# Designing a minibinder against a retrotransposon gag domain-containing protein

Target, a retrotransposon gag domain-containing protein from Atheliaceae (possibly one domain of it): MASAYWAAFAPAFIRDSQAGFAAEFARLAAQKRWNPRSKAWRRERIRCYSQEFEALYGASDKLEGWVLLCAEVGAKEIPASKTQAKKILNRTWVNLVDLMECRATANPVFTHRSRNALRDYTIEEDKIFPKKAAKNNGFLSVLLIHVFSS

Starting binder, 81 residues: PRPGSGGSGRARRRRERRRWLRNEALPARRQIEFIERVLRRLRERQAERGDPILAELIAAFSALLEKEEAALAEYRRELAA

Predicted structure:
Amino acid sequence: MASAYWAAFAPAFIRDSQAGFAAEFARLAAQKRWNPRSKAWRRERIRCYSQEFEALYGASDKLEGWVLLCAEVGAKEIPASKTQAKKILNRTWVNLVDLMECRATANPVFTHRSRNALRDYTIEEDKIFPKKAAKNNGFLSVLLIHVFSS
Amino acid sequence: PRPGSGGSGRARRRRERRRWLRNEALPARRQIEFIERVLRRLRERQAERGDPILAELIAAFSALLEKEEAALAEYRRELAA
């Protein structure tokens, strides 16, 4: 399924599907003059990732998307339910931003050794994604790491 | 601009449309390849141990694959026109 997010900005902006996902969003944001960390920038980034996940994995209330996502992160198990899929993903330490970049290039995503390793990496590389994204996409709710836990 | 620049605008829109179509075709092809890998795993598991859930997933992914293949074929038909 093709993402509708990018089509809304055509023809003034046309995403290069061979370019990195984050770089293309940054290029769009620069063209639209969305200041990084502004309300507009944060809102559009959430919308972009949410629509892309829906295009790739379908609706998060269907088991199919969860099976695809588990396969994407390298899980060997085939979940029989959304609950089982969430358990698999909660033990698979993958950064959301990296997942999107690797998906765009069809490369395997790096899996971190632990939750703490993933958290430290996410902060150090500034690949934090807002928890608010979970409101609109069930896949994001499982993939988002809470960097301010404890 | 002169009346002739209306034809230039049409050519520009056609080039932009074609670029957009090419940028949609690559992700669709990658999605097809990915779904095919998942289907292969599901069918192998179903052959080892039959399961109604696996049968439902195979049917759902086969339908999704058909949809993605139709979309890719449409992008390619429009690009060829």

The site combines target helices, which carry L56, L63, E64, V67, L68, A71, E72 and R103, with loops at M1–A2, P11–Q18 and A75–A80. The binder's first helix runs from the P11–Q18 loop across L68 to I78, while its second lies along L63–L68 and also reaches M1.

Every structure and every effect on binding here is computed, not measured. Mutations always refer to the binder, and each mutant is built on the best design so far and compared with it.

## 1. E24K, L57V

Problem: How does the starting binder fare with E24K and L57V?

Solution: It scores far below the start, with no reliable placement on the target. E24 only grazes the target's A2, whereas L57 rests against its L63, E64 and V67. Valine may be too short for that patch, though the charge reversal at 24 could also contribute.

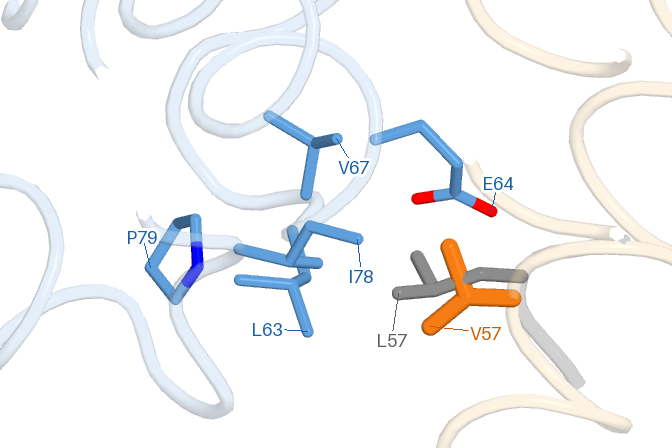
L57V overlaid on the earlier pose near target L63, E64 and V67, with the old side chain gray, the new one orange and target residues blue. In every panel, a dashed line is a polar contact in that particular model; the discussion ignores those that don't recur across predictions.

## 2. E24N, L26S, L57I, E68W

Problem: What follows from E24N, L26S, L57I and E68W?

Solution: The predicted loss is large, and the model cannot settle on a pose. Besides reshaping position 57, the mutations replace L26, which touches target S17, and E68, which hydrogen-bonds to the backbone of target M1. No single cause can be separated.

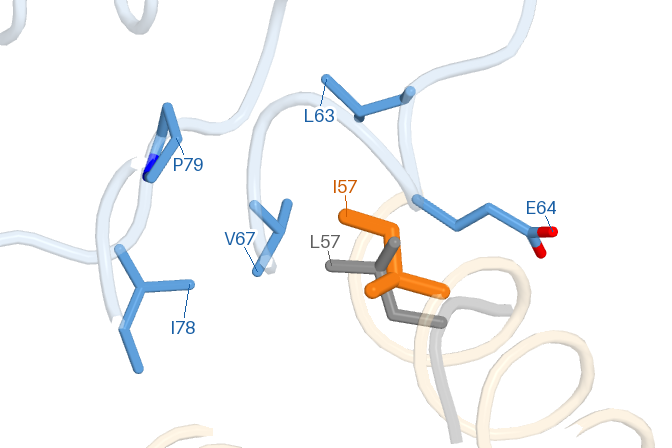
L57I beside target L63, E64 and V67.

## 3. N23Y, R30N

Problem: What do N23Y and R30N do in the first helix?

Solution: The mutant ranks far worse and has no dependable pose. N23 hydrogen-bonds to target S17, and R30 to the backbone of target A104. Tyrosine may crowd the first spot, and asparagine may fall short of the second.

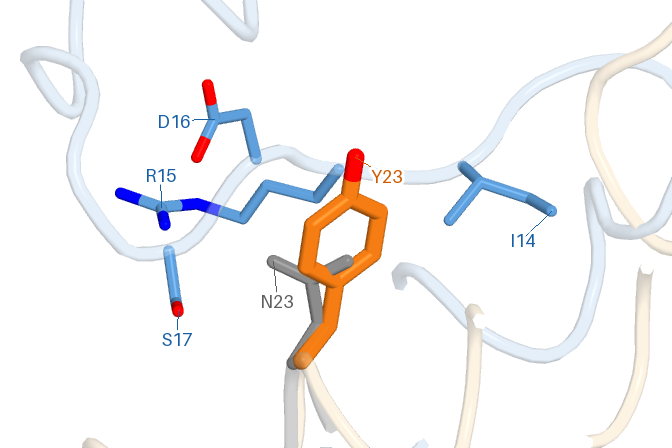
N23Y overlaid on the earlier pose near target I14–S17.

## 4. E24M

Problem: How does E24M perform alone?

Solution: It comes out ahead in the prediction and becomes the best design so far. Glutamate barely reaches target A2, but methionine settles against it. A flexible, nonpolar side chain probably suits alanine's methyl group better than a charged one.

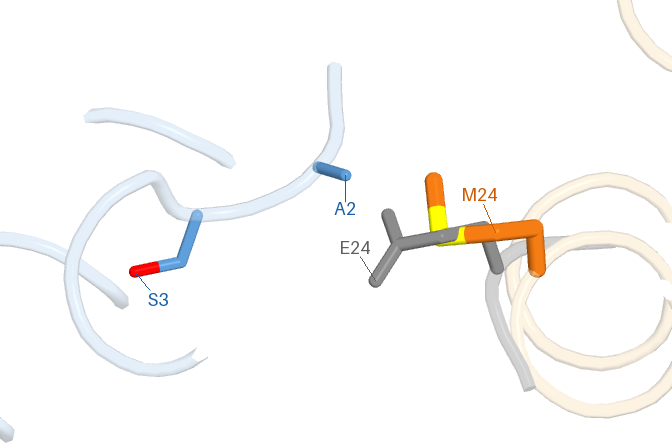
E24M beside target A2 and S3.

## 5. I53F

Problem: What is the effect of I53F in the second helix?

Solution: It ranks worse. Phenylalanine keeps isoleucine's contact with target A80 and adds L63, but the binder's L57 loses touch with target E64. The larger ring may disturb the neighbouring packing.

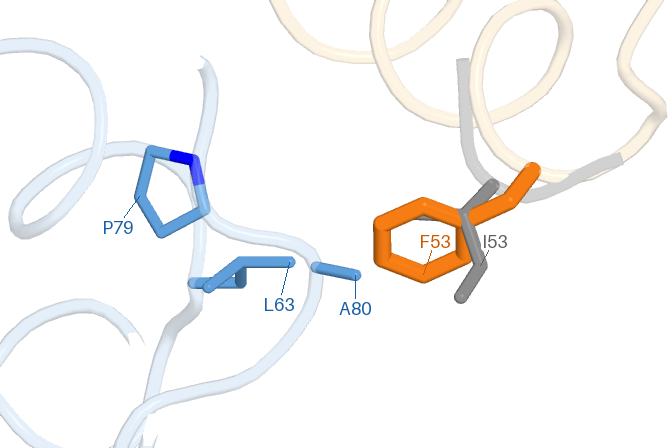
I53F beside target L63, P79 and A80.

## 6. G4P, N23T, L26I, L54N

Problem: How do G4P, N23T, L26I and L54N fare together?

Solution: They score far below the best design so far. T23 lies against target I14 and R15, giving up asparagine's hydrogen bonds to S17, and position 26 shifts from target Q18 to S17. Positions 4 and 54 make little or no contact either way. The lost bonds are a plausible but unproven cause.

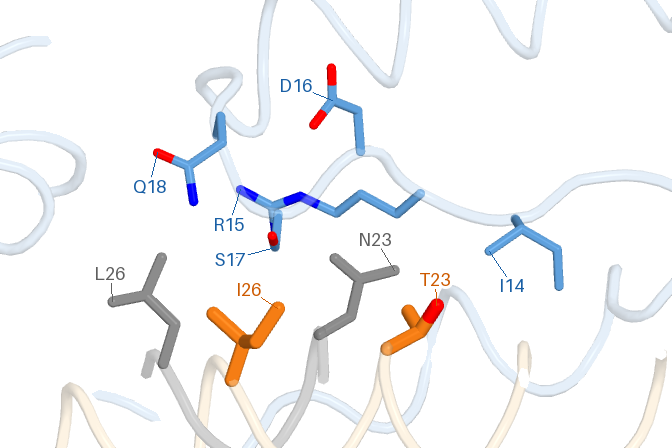
N23T and L26I beside target I14–Q18.

## 7. E16V, N23E, Q31E, R41V

Problem: What happens with E16V, N23E, Q31E and R41V?

Solution: By the model, binding is much less likely, and the pose is uncertain. E16 is peripheral, but the others form hydrogen bonds to the target: N23 with S17, Q31 with R103 and the L56 backbone, and R41 with the A75 and K76 backbone. Changing them together may remove too much support.

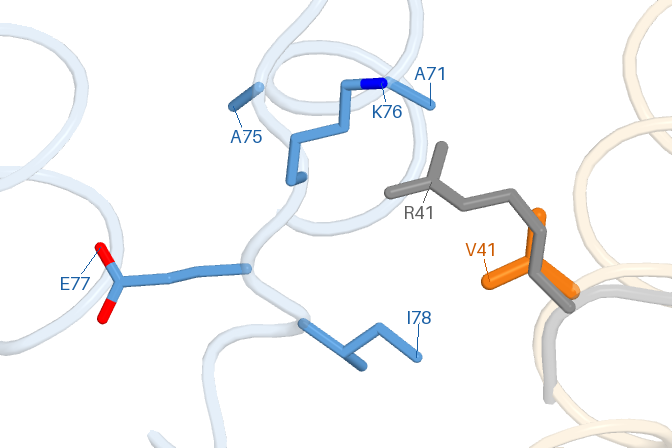
R41V overlaid on the earlier pose near target A71 and A75–I78.

## 8. R45Y

Problem: How does R45Y compare?

Solution: It falls far behind in the prediction. Tyrosine keeps arginine's contact with target I78 and adds a hydrogen bond to the K76 backbone, so the contacts do not explain the loss.

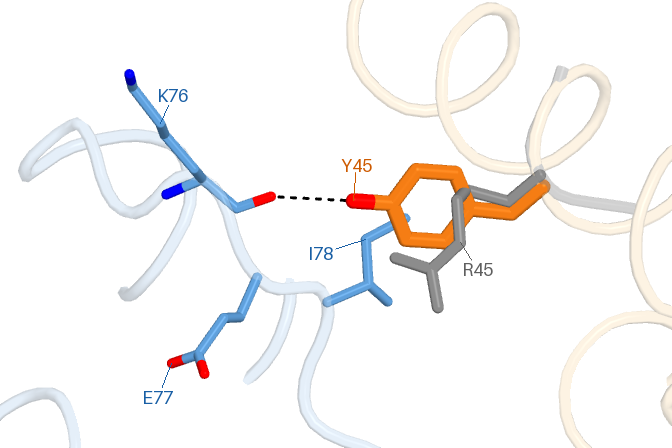
R45Y beside target K76, E77 and I78.

## 9. N23D, Q31L, R45I, I53F

Problem: What comes of N23D, Q31L, R45I and I53F?

Solution: The mutant ranks far worse, without a trustworthy pose. Aspartate lacks the donor amide that N23 offers target S17, and leucine cannot make Q31's hydrogen bonds. R45I alters a contact with target I78, and I53F is already unfavorable alone, so the cost may be shared.

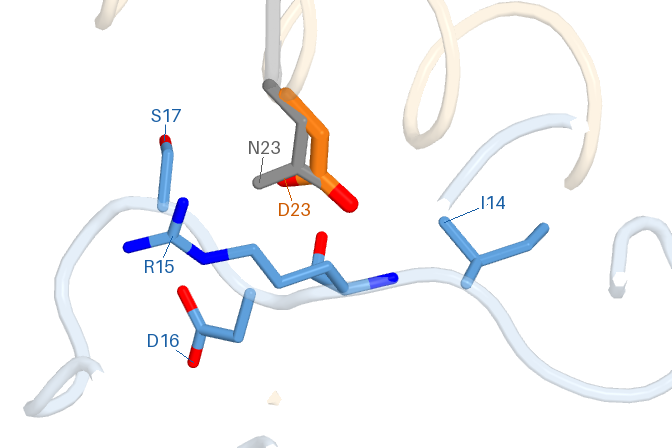
N23D overlaid on the earlier pose near target I14–S17.

## 10. F61Y

Problem: What does F61Y, one added hydroxyl, do?

Solution: It brings a large predicted loss and leaves the binder's placement unresolved. F61 nestles against target E64, V67 and L68. That largely nonpolar surface may have neither room nor a bonding partner for a hydroxyl.

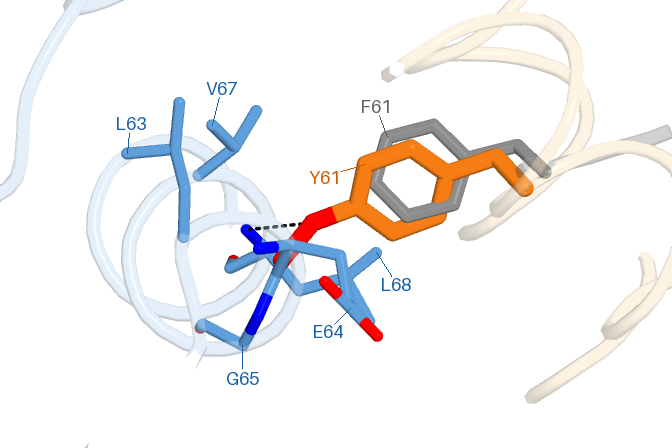
F61Y beside target E64, V67 and L68.

## 11. V38I

Problem: What does V38I, one added carbon, do?

Solution: It scores far below the best design so far. Isoleucine retains valine's contact with target L68 and also reaches A71. Crowding is possible, but the contacts show no clear reason.

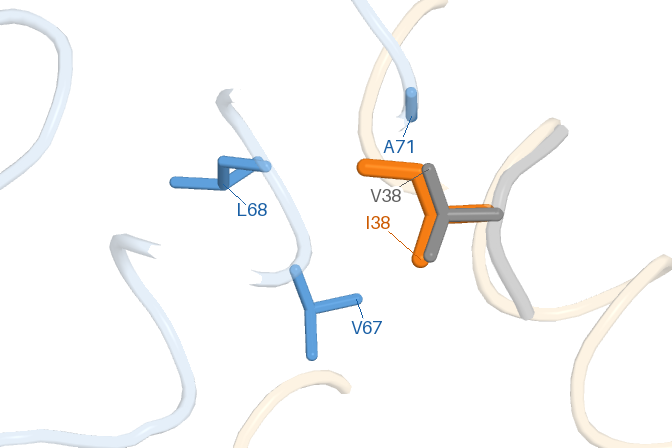
V38I beside target V67, L68 and A71.

## 12. N23I, P27I, F34L, I53E

Problem: How do N23I, P27I, F34L and I53E perform?

Solution: They rank far worse, and no convincing pose emerges. N23I removes a polar side chain facing target S17, P27I changes another S17 contact, F34L shrinks the residue on target L68, A71 and E72, and I53E puts charge where isoleucine meets A80. Their effects cannot be untangled.

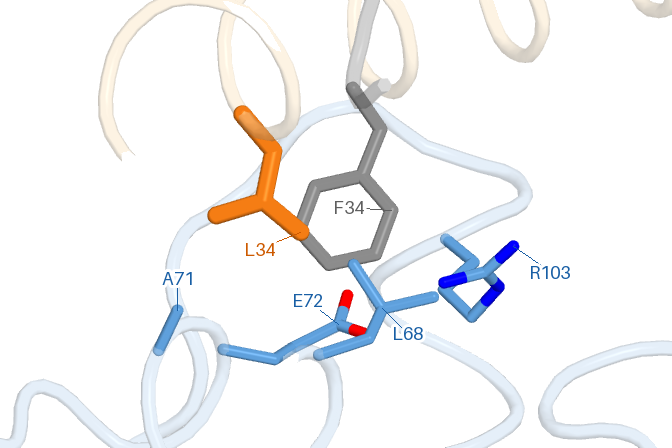
F34L beside target L68, A71, E72 and R103.

## 13. F34M, E68P

Problem: What is the result of F34M with E68P?

Solution: The mutant is far less likely to bind, by the model, which finds no firm pose. Methionine replaces the ring on target L68, A71 and E72. Proline cannot make E68's side-chain bond to target M1 and may kink the second helix.

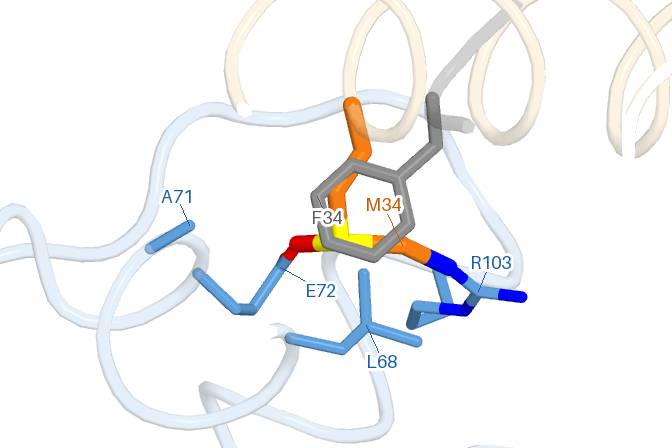
F34M beside target L68, A71, E72 and R103.

## 14. K67L

Problem: How does K67L affect the design?

Solution: It comes out behind in the prediction. Lysine brushes target M1, while leucine makes no lasting contact. Elsewhere, binder N23 gains packing on target S17 and binder V38 loses target L68, so the effect may be indirect.

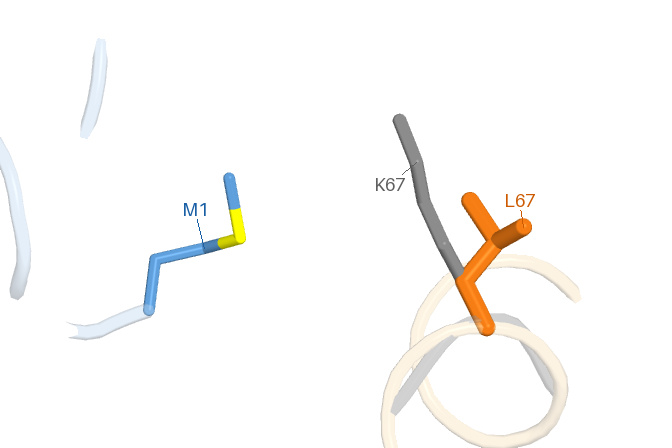
K67L near target M1.

## 15. R19K, N23H, Q31D, E68R

Problem: Where do R19K, N23H, Q31D and E68R leave the design?

Solution: It scores about level and is not carried forward. K19 still touches target I14, as does H23, which bonds to S17 through the backbone. D31 trades glutamine's hydrogen bonds for a salt bridge with target R103, and R68 rests on M1 without a hydrogen bond. Gains and losses may cancel.

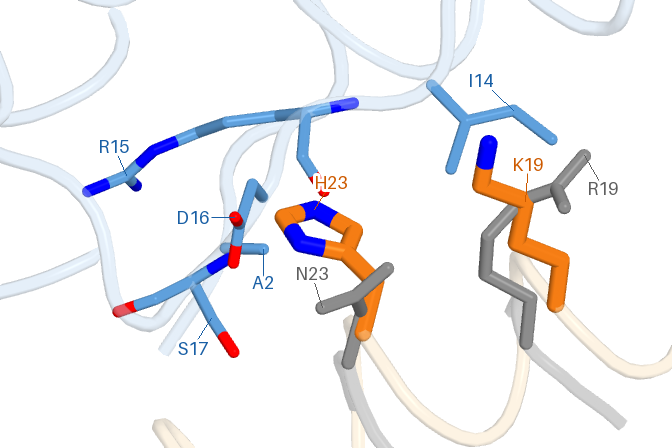
N23H and R19K near target A2 and I14–S17.

## 16. F34L, A60S

Problem: How does F34L fare when paired with A60S?

Solution: The pair ranks better and becomes the best design so far. Leucine covers target L68, A71 and E72 as phenylalanine does, and serine adds a hydrogen bond to target E64. Binder N23 gains packing, while R30, V38 and R45 lose contacts and R19 nears the target's like-charged R27. The new bond may help, but neither mutation is tested alone. F34L also appears in mutant 12, so its company evidently matters.

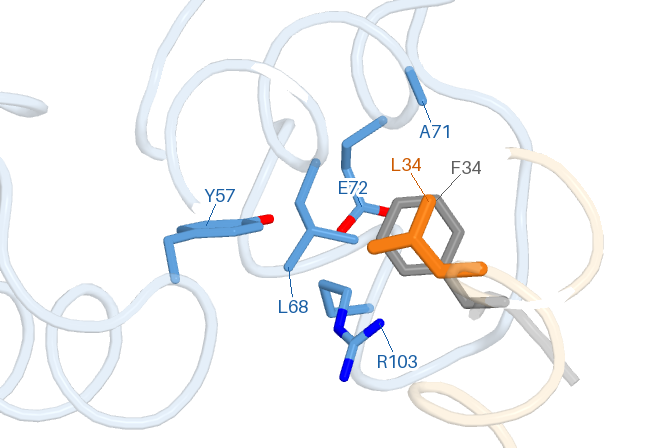
F34L beside target Y57, L68, A71, E72 and R103.

## 17. E16R, N23A, M24E, A73E

Problem: What follows from E16R, N23A, M24E and A73E?

Solution: The mutant scores below the best design so far. The pose changes, and none of the mutated residues holds a steady contact. Losing N23's bonds to target R15 and S17, along with M24's packing on A2, may release this end of the helix.

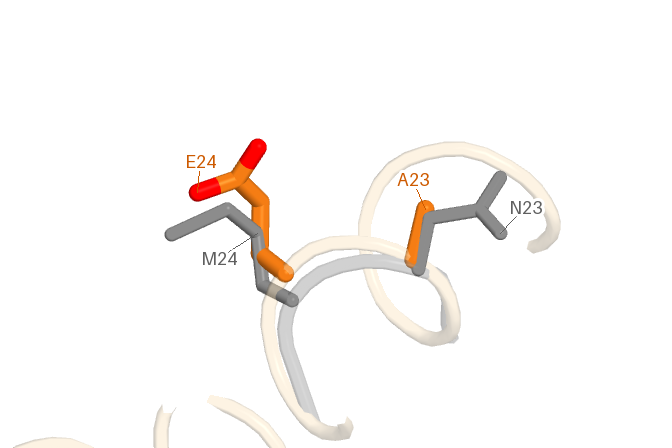
N23A and M24E with the old binder overlaid on the new pose, and no target residue close enough to draw.

## 18. L26I, P27D, R41M, R45Q

Problem: What do L26I, P27D, R41M and R45Q do together?

Solution: They give a predicted gain and are kept. I26 preserves contact with target S17 and Q18, and D27 hydrogen-bonds to S17, which proline only touches, although N23 loses one bond there. M41 lies along target K76–I78, giving up arginine's bond to A75 but removing its like charge beside K76. Q45, replacing an arginine that skims K76, meets E77 and I78 and bonds to the I78 backbone. Binder R30 also gains bonds to the S17 and A104 backbone. Charge relief and new bonds plausibly help, though no mutation is isolated.

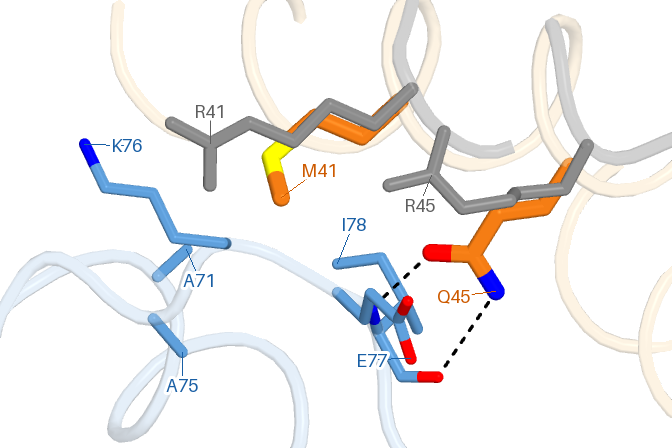
R41M and R45Q beside target A71 and A75–I78.

## What this target wants from a binder

Mutant 18 is the best design overall, carrying E24M, L26I, P27D, F34L, R41M, R45Q and A60S. It ranks far better than the start, with a confidently predicted interface.

Final binder: PRPGSGGSGRARRRRERRRWLRNMAIDARRQIELIERVLRMLREQQAERGDPILAELIASFSALLEKEEAALAEYRRELAA

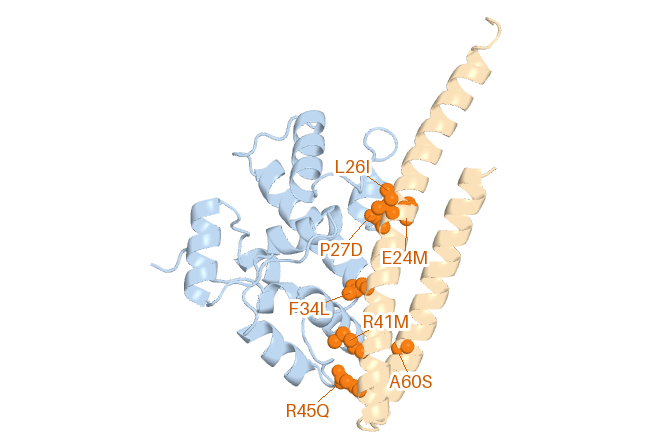
The final complex, with the target pale blue, the binder pale orange and side chains that differ from the start as orange spheres.

The predictions favor a closely fitted nonpolar centre: binder L34, V38, L57 and F61 over the target helix from L63 to E72, with I53 on A80. Methionine at 24 suits target A2, the only gain traced to a single mutation.

Around that centre, they favor hydrogen-bonding side chains: binder N23 and D27 at target S17, R30 and Q31 near R103 and A104, and S60 at E64. Histidine at 23 and aspartate at 31 are tolerated in one combination. Along target K76–I78, the uncharged pair M41 and Q45 features in the best design, though only as part of a group.

The predictions argue against V38I, R45Y and F61Y most sharply, and also against I53F and K67L. Avoid extra bulk in the centre, even when it adds a contact.